Scientist: The target is a DUF4496 domain-containing protein from Aristophania vespae, possibly just one domain of it.

Target sequence: MTRAELIARLINDLPSLPPRQVEAAFQKIMDIIAQNLADGNRVELRGFGSFGLRGHSAHEGRNPKTGAKVTVEQKKVPYFRAGKKLKKVVDQLHKDT

Starting binder: MSEEEFRGLTREERREAIKEELAPEVEEELSKMPPAELALFFKLFLREIAKQIPDQIPEEERELFLRLADAITDESILRAARRAERRRRQ

Folding the sequences together gives this model.
């Protein structure tokens, strides 16, 4: 699913909001988060969740006999993890409906 | 993308690469949410960005985030939940 499809879902679920403003706001937030991750920072929003880069810790081992470096390829993948408080508020919403 | 490729990119190229990879991860989490949960997620997302990292947003955009968050009322969220139930009852 693309970012445009996510924005369309938000617009469809919130029909009383101006669609262009919903789109602009979502895109700006994603830009802010992406820039922070590109700068090597985590984005932690207390009570909401966190964004980060996930990857294997590269461990450059050495052959103890030769001293040659053995490089394990390292990969970085963005992720989002919802916080417990966000989940609790969502759970309460289900009880009120 | 490998770490070596990532380090060879400019700052703007890094941002675009992360946006391309970030959206699928965020979309996976959001795809699990019913409409009422998604609406609440967006409301909180706007509000918490505006509150917790205001220095990274122009004042005009921070004000927009807060206005949109305020416009997502409890009634709007409950209305989204009711529409989802009606679609399931067909």
């Amino acid at each position: 699913m693309t970012r445009a499809e996510l924005i369309a879902r938000l617009i469809n679920d919130l029909p009383s909001l101006p669609p262009r403003q919903v789109e602009a706001a979502f895109q700006k937030i994603m830009d802010i988060i992406a820039q922070n991750l590109a700068d090597g920072n985590r984005v932690e929003l207390r009570g909401f969740g966190s964004f980060g880069l996930r990857g294997h810790s590269a461990h450059e081992g050495r052959n103890p006999k030769t001293g040659a470096k053995v490089t394990v390829e390292q990969k970085k993948v963005p992720y989002f993890r919802a916080g417990k408080k966000l989940k609790k508020v969502v759970d309460q919403l289900h009880k009120d409906t | 993308m490998s770490e070596e490729e990532f380090r060879g990119l400019t700052r703007e190229e890094r941002r675009e690469a992360i946006k391309e990879e970030l959206a699928p991860e965020v979309e996976e989490e959001l795809s699990k949410m019913p409409p009422a949960e998604l609406a609440l997620f967006f409301k909180l997302f706007l509000r918490e960005i505006a509150k917790q990292i205001p220095d990274q947003i122009p004042e005009e955009e921070r004000e927009l985030f807060l206005r949109l968050a305020d416009a997502i009322t409890d009634e709007s969220i409950l209305r989204a939940a009711r529409r989802a139930e009606r679609r399931r009852r067909q």

Colleague: All structures here, and the binding verdicts drawn from their interfaces, are computed rather than measured.

Scientist: The first round is I77V, where the binder's isoleucine rests against target L93. What happens?

Colleague: The ranking holds steady, so the parent sequence stays. The shorter valine loses its hold on L93, suggesting that contact matters little.

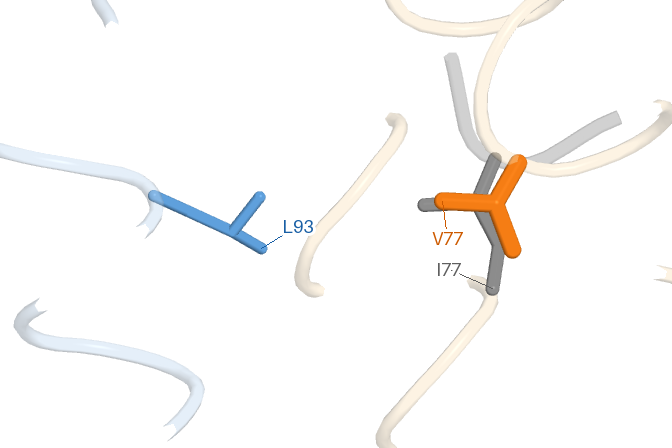
I77V near target L93, with the old side chain gray, the new one orange and the target blue. Here and below, any dashes link polar atoms that lie close in one sampled model; the discussion ignores those that don't recur across predictions.

Scientist: What about P35K+E48W in binder helix 3? The proline meets target D13, and the glutamate meets target L45 and F48.

Colleague: The pair ranks level and is set aside. Lysine forms a salt bridge with D13, and tryptophan covers target V43 and L45. Contacts lost around binder A36 and E37 may offset these gains.

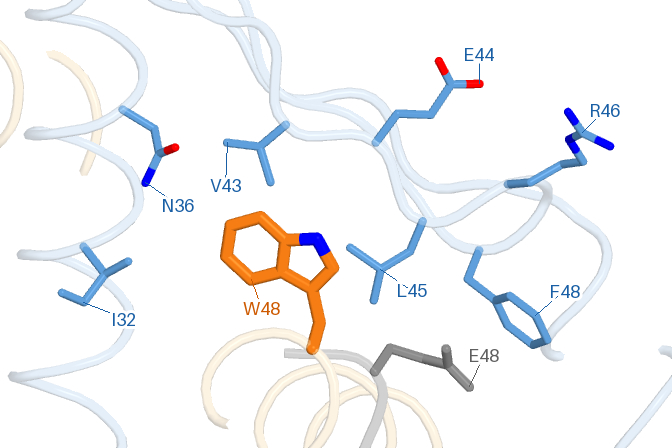
E48W beside target V43, L45 and F48.

Scientist: And F42K+A80P? Binder F42 sits against target L10, V22 and F26, while binder A80 grazes target D13.

Colleague: That ranks far worse, and the complex can no longer be modelled with confidence. Either change could be responsible: lysine brings a charge to a hydrophobic patch, and proline may disrupt binder helix 5.

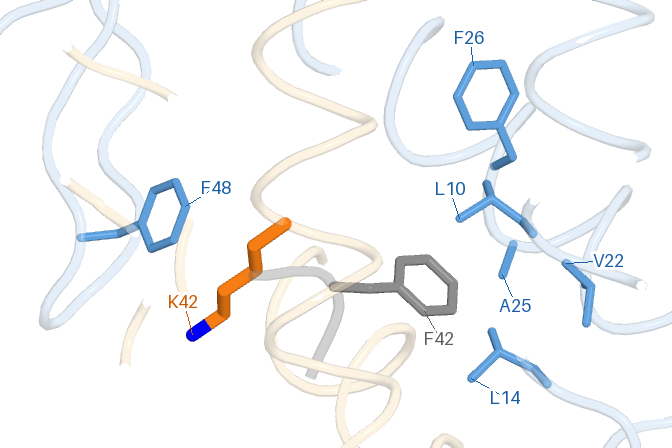
F42K among target L10, V22 and F26.

Scientist: Next is R14F+F41W. Binder R14 brushes target A38, and binder F41 lies against target F48 and F80.

Colleague: There is no real difference, and neither is kept. The new phenylalanine settles on A38, while tryptophan keeps F80 and trades F48 for target L86. That site apparently has room for a larger ring.

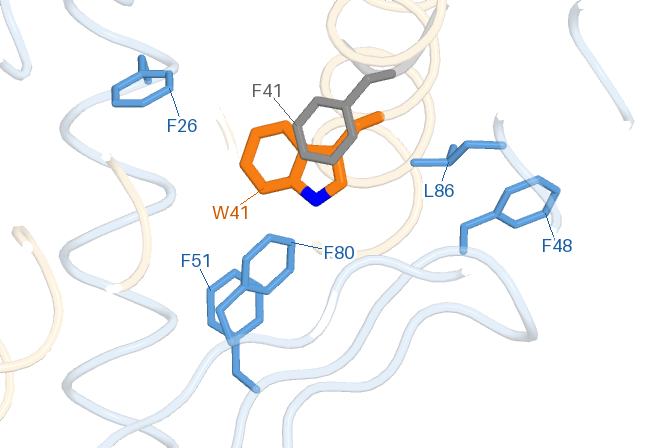
F41W near target F48, F80 and L86.

Scientist: In binder helix 4, F65 covers target A25, K28 and I29. How does F65I fare?

Colleague: It ranks about the same, leaving the parent sequence in place. Isoleucine only skims K28 and I29, so the ring's fuller coverage seems dispensable.

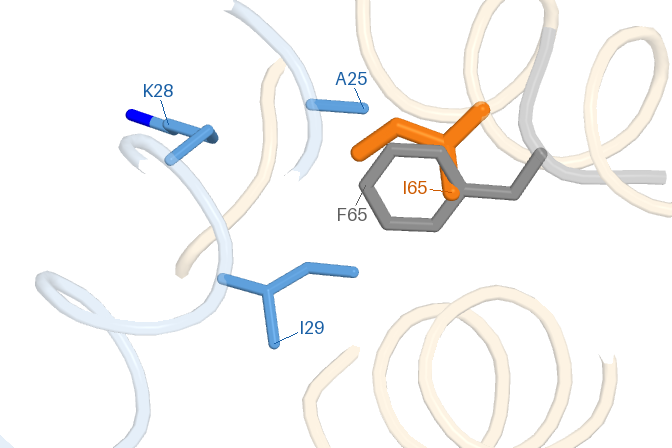
F65I facing target A25, K28 and I29.

Scientist: Then K19F, in binder helix 2? The lysine touches target A34, forms a salt bridge with target D31 and lies near target R3.

Colleague: This is predicted to stabilize the complex and becomes the parent sequence. Phenylalanine spreads across target R3, Q27, M30, D31 and A34. It probably helps by burying more surface and removing a positive charge beside R3, while binder R15 takes over the bridge to D31.

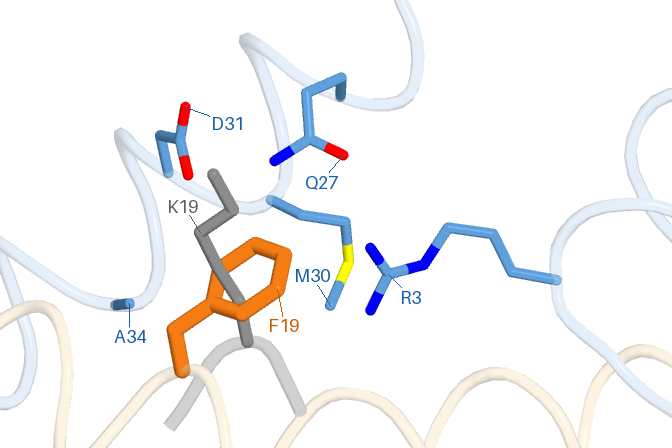
K19F with target R3, Q27, M30, D31 and A34.

Scientist: Next door, binder I18 nestles against target A34, L37 and A38. What does I18F do?

Colleague: It ranks far worse. The ring keeps L37 and A38 and reaches target L53, but loses A34, and binder E3 loses its backbone hydrogen bond to target Q74. The extra bulk may push this part of the binder out of place.

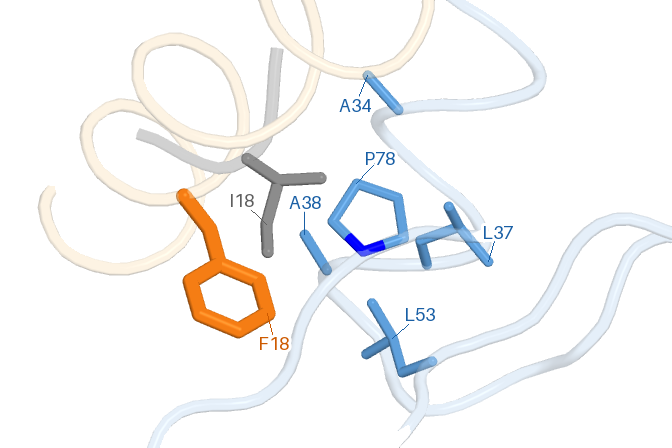
I18F beside target A34, L37, A38 and L53.

Scientist: How about M1L+D74S? Binder M1 just reaches target K75, and binder D74 leans on target L93.

Colleague: Together they are predicted to destabilize the complex. Leucine makes a backbone hydrogen bond with target K76, while serine has no lasting partner. Binder helix 2 also sheds some contacts, but the cause is unclear.

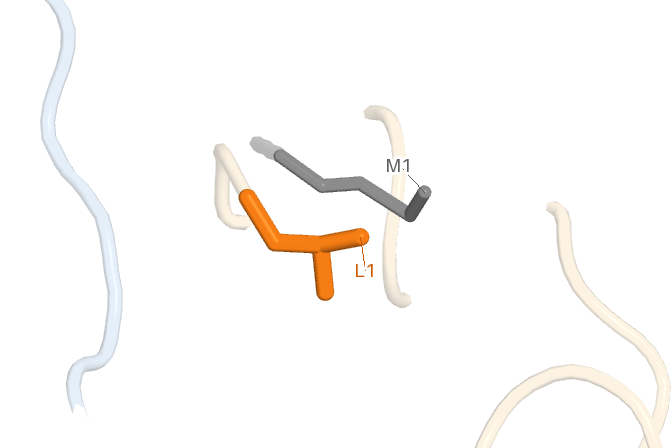
M1L, with no target residue near enough to be drawn.

Scientist: Now F6M+L68K, where binder F6 touches target A38 and binder L68 touches target Q21?

Colleague: The ranking falls far below the parent sequence. Methionine lets go of A38, and binder E3 again loses its bond to target Q74. Lysine retains Q21 and reaches target L17, possibly an awkward neighbor for a charge. Either replacement could be costly.

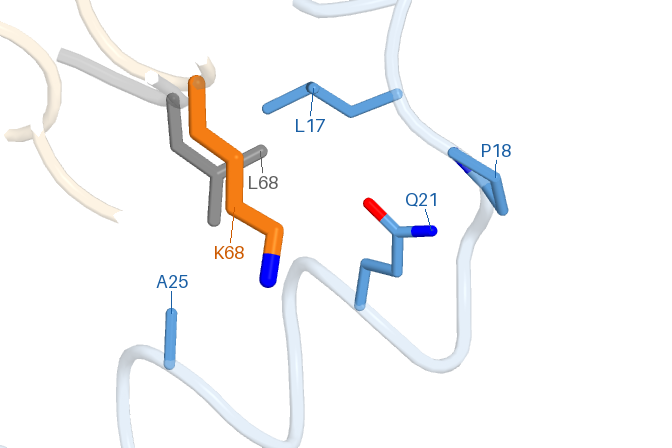
L68K near target L17 and Q21.

Scientist: What of E29P+L68A? Binder E29 lies on target F80, and binder L68 is still against target Q21.

Colleague: This pair ranks worse. Proline loses F80, and alanine makes only glancing contact with target L17 and Q21. Proline may distort binder helix 2, where L22 and V26 both lose target F51, though the smaller residue at 68 could contribute.

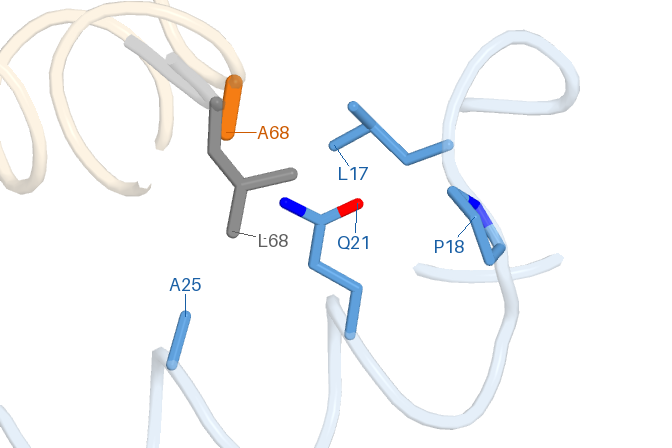
L68A near target L17 and Q21.

Scientist: Suppose binder D74, beside target L93, changes on its own, as D74M?

Colleague: The ranking hardly moves, so it isn't adopted. Methionine also leaves L93, which suggests that losing this contact doesn't by itself explain the M1L+D74S result.

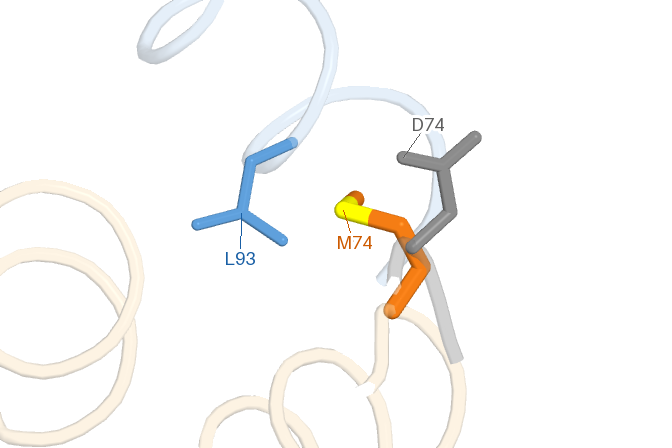
D74M near target L93.

Scientist: And V26A+A80S? Binder V26 fits against target M30, F51 and F80, and binder A80 against target D13.

Colleague: They are predicted to destabilize the complex. Serine keeps D13, but alanine retains only F80. Reduced hydrophobic packing at 26 is the likelier cause, though it isn't tested alone.

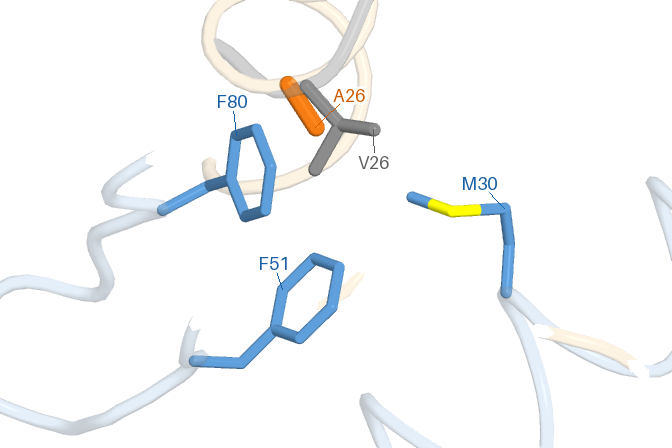
V26A facing target M30, F51 and F80.

Scientist: Next comes P35A+F45M. Binder P35 grazes target R9 and D13, while binder F45 contacts target F26, I29, M30, I33 and F51.

Colleague: It ranks better, and both enter the parent sequence. Alanine stays as marginal as proline, and methionine keeps only F26 and I29, so the contacts don't explain the gain. A flexible side chain might fit with less strain, but neither replacement can be credited alone.

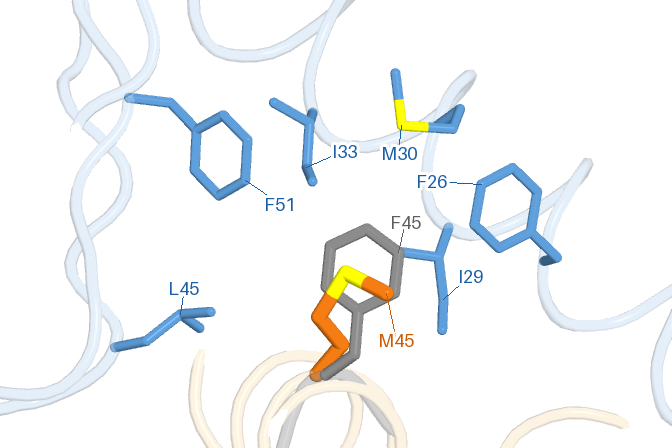
F45M among target F26, I29, M30, I33 and F51.

Scientist: What happens with E48N+I77Q? Binder E48 rests on target L45, and binder I77 on target L93.

Colleague: The design ranks far worse. Asparagine touches target L45 and F48, while glutamine loses L93, a loss tolerated with I77V. Perhaps asparagine's weak helix preference, or a polar residue at 77, unsettles the binder's fold.

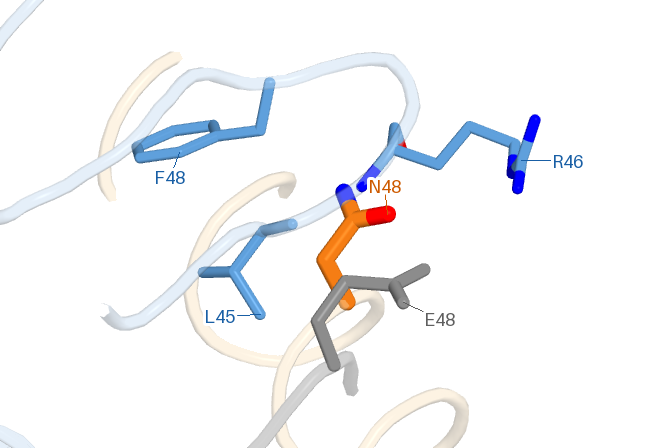
E48N beside target L45, R46 and F48.

Scientist: Then L22M+A36V? Binder L22 meets target M30, L37, F51, P78 and Y79, and binder A36 meets target V90.

Colleague: These are predicted to destabilize the complex greatly. Methionine shifts toward target I33 and A34, giving up L37, F51 and Y79. Valine adds target L93, which binder D74 and I77 lose. Both a poorer fit at 22 and crowding at 36 are plausible.

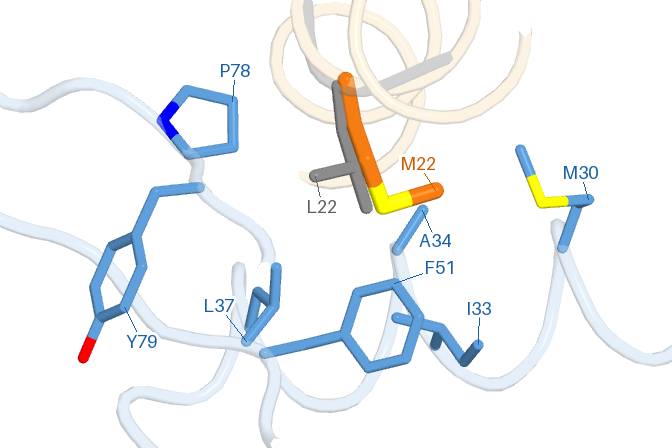
L22M among target M30, I33, A34, L37, F51, P78 and Y79.

Scientist: How does R15A+R83S do? Binder R15 bridges to target D31 and touches A34 and Q35 there. Binder R83 hydrogen-bonds to the backbone of target D13 and touches target P15.

Colleague: It ranks worse. Alanine keeps just Q35, and serine makes no stable contact. Losing the arginines' reach and polar bonds probably explains it, in unknown shares.

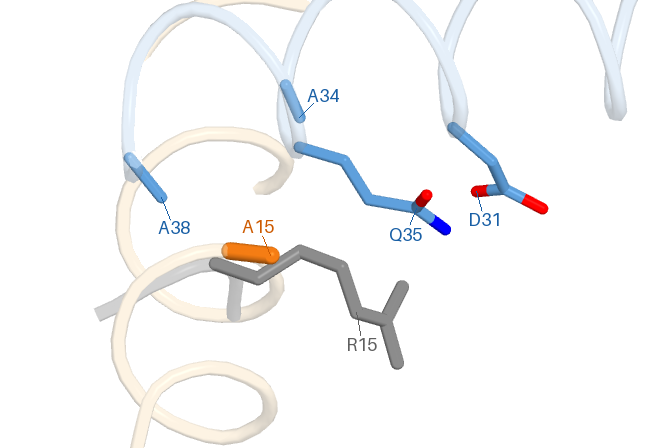
R15A near target D31, A34 and Q35.

Scientist: What about L44A+L64V, with binder L44 against target F48 and binder L64 against target Q21?

Colleague: The pair is predicted to stabilize the complex and joins the parent sequence. Both smaller residues keep their partners, and binder L40 and F41 now reach target F48 too. Less bulk may let helix 3 seat more closely, though the two effects can't be separated.

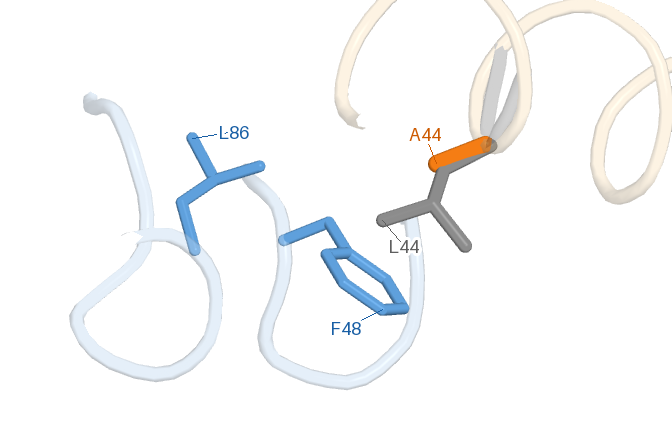
L44A beside target F48 and L86.

Scientist: And I18V+L30A? Binder I18 contacts target A34, L37, A38 and P78, and binder L30 contacts target L6, F26 and F80.

Colleague: They rank on a par with the parent sequence, which stands. Valine keeps the same partners, so position 18 seems to accept shrinking more readily than enlargement. Alanine retains only L6, but binder M33 picks up F80, perhaps compensating.

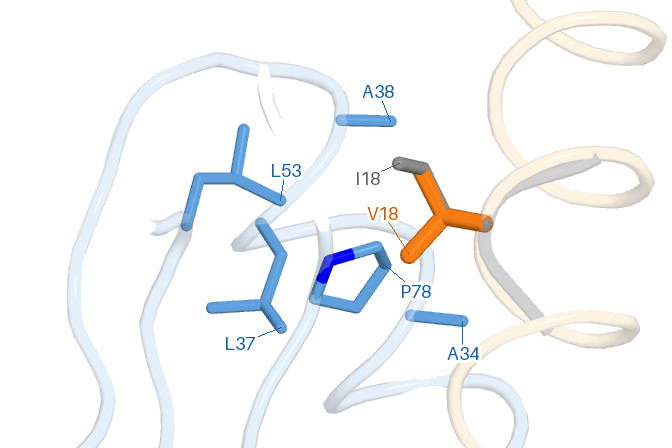
I18V beside target A34, L37, A38 and P78.

Scientist: Which design comes out best overall?

Colleague: The one carrying K19F+P35A+L44A+F45M+L64V, which ranks far better than the start and has a confidently predicted interface.

Final binder: MSEEEFRGLTREERREAIFEELAPEVEEELSKMPAAELALFFKAMLREIAKQIPDQIPEEEREVFLRLADAITDESILRAARRAERRRRQ

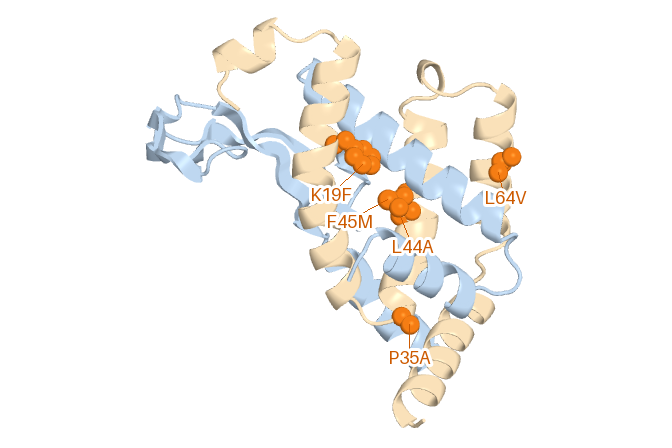
The final complex, with the target pale blue, the binder pale orange and side chains that differ from the start as orange spheres.

Scientist: So what does this target want from a binder?

Colleague: The predictions favor hydrophobic contact from binder helices 2 and 3. On helix 2, that means isoleucine or valine at 18 against target A34, L37 and A38, and phenylalanine at 19 across target R3, M30 and D31. Binder L22 and V26 cover target M30 and F51. On helix 3, the favored design has aromatics at 41, by target F48 and F80, and at 42, by target L10, V22 and F26. It puts a small residue at 44 and methionine at 45. Binder R15 and R83 add polar bonds to target D31 and D13, and binder L68 lies against target L17 and Q21.

The clearest thing to avoid is a bulky ring at binder position 18. With less certainty, since they come from paired replacements, the predictions also disfavor lysine at 42 or 68, proline within helices, methionine at 22, alanine at 26 and removing both arginines.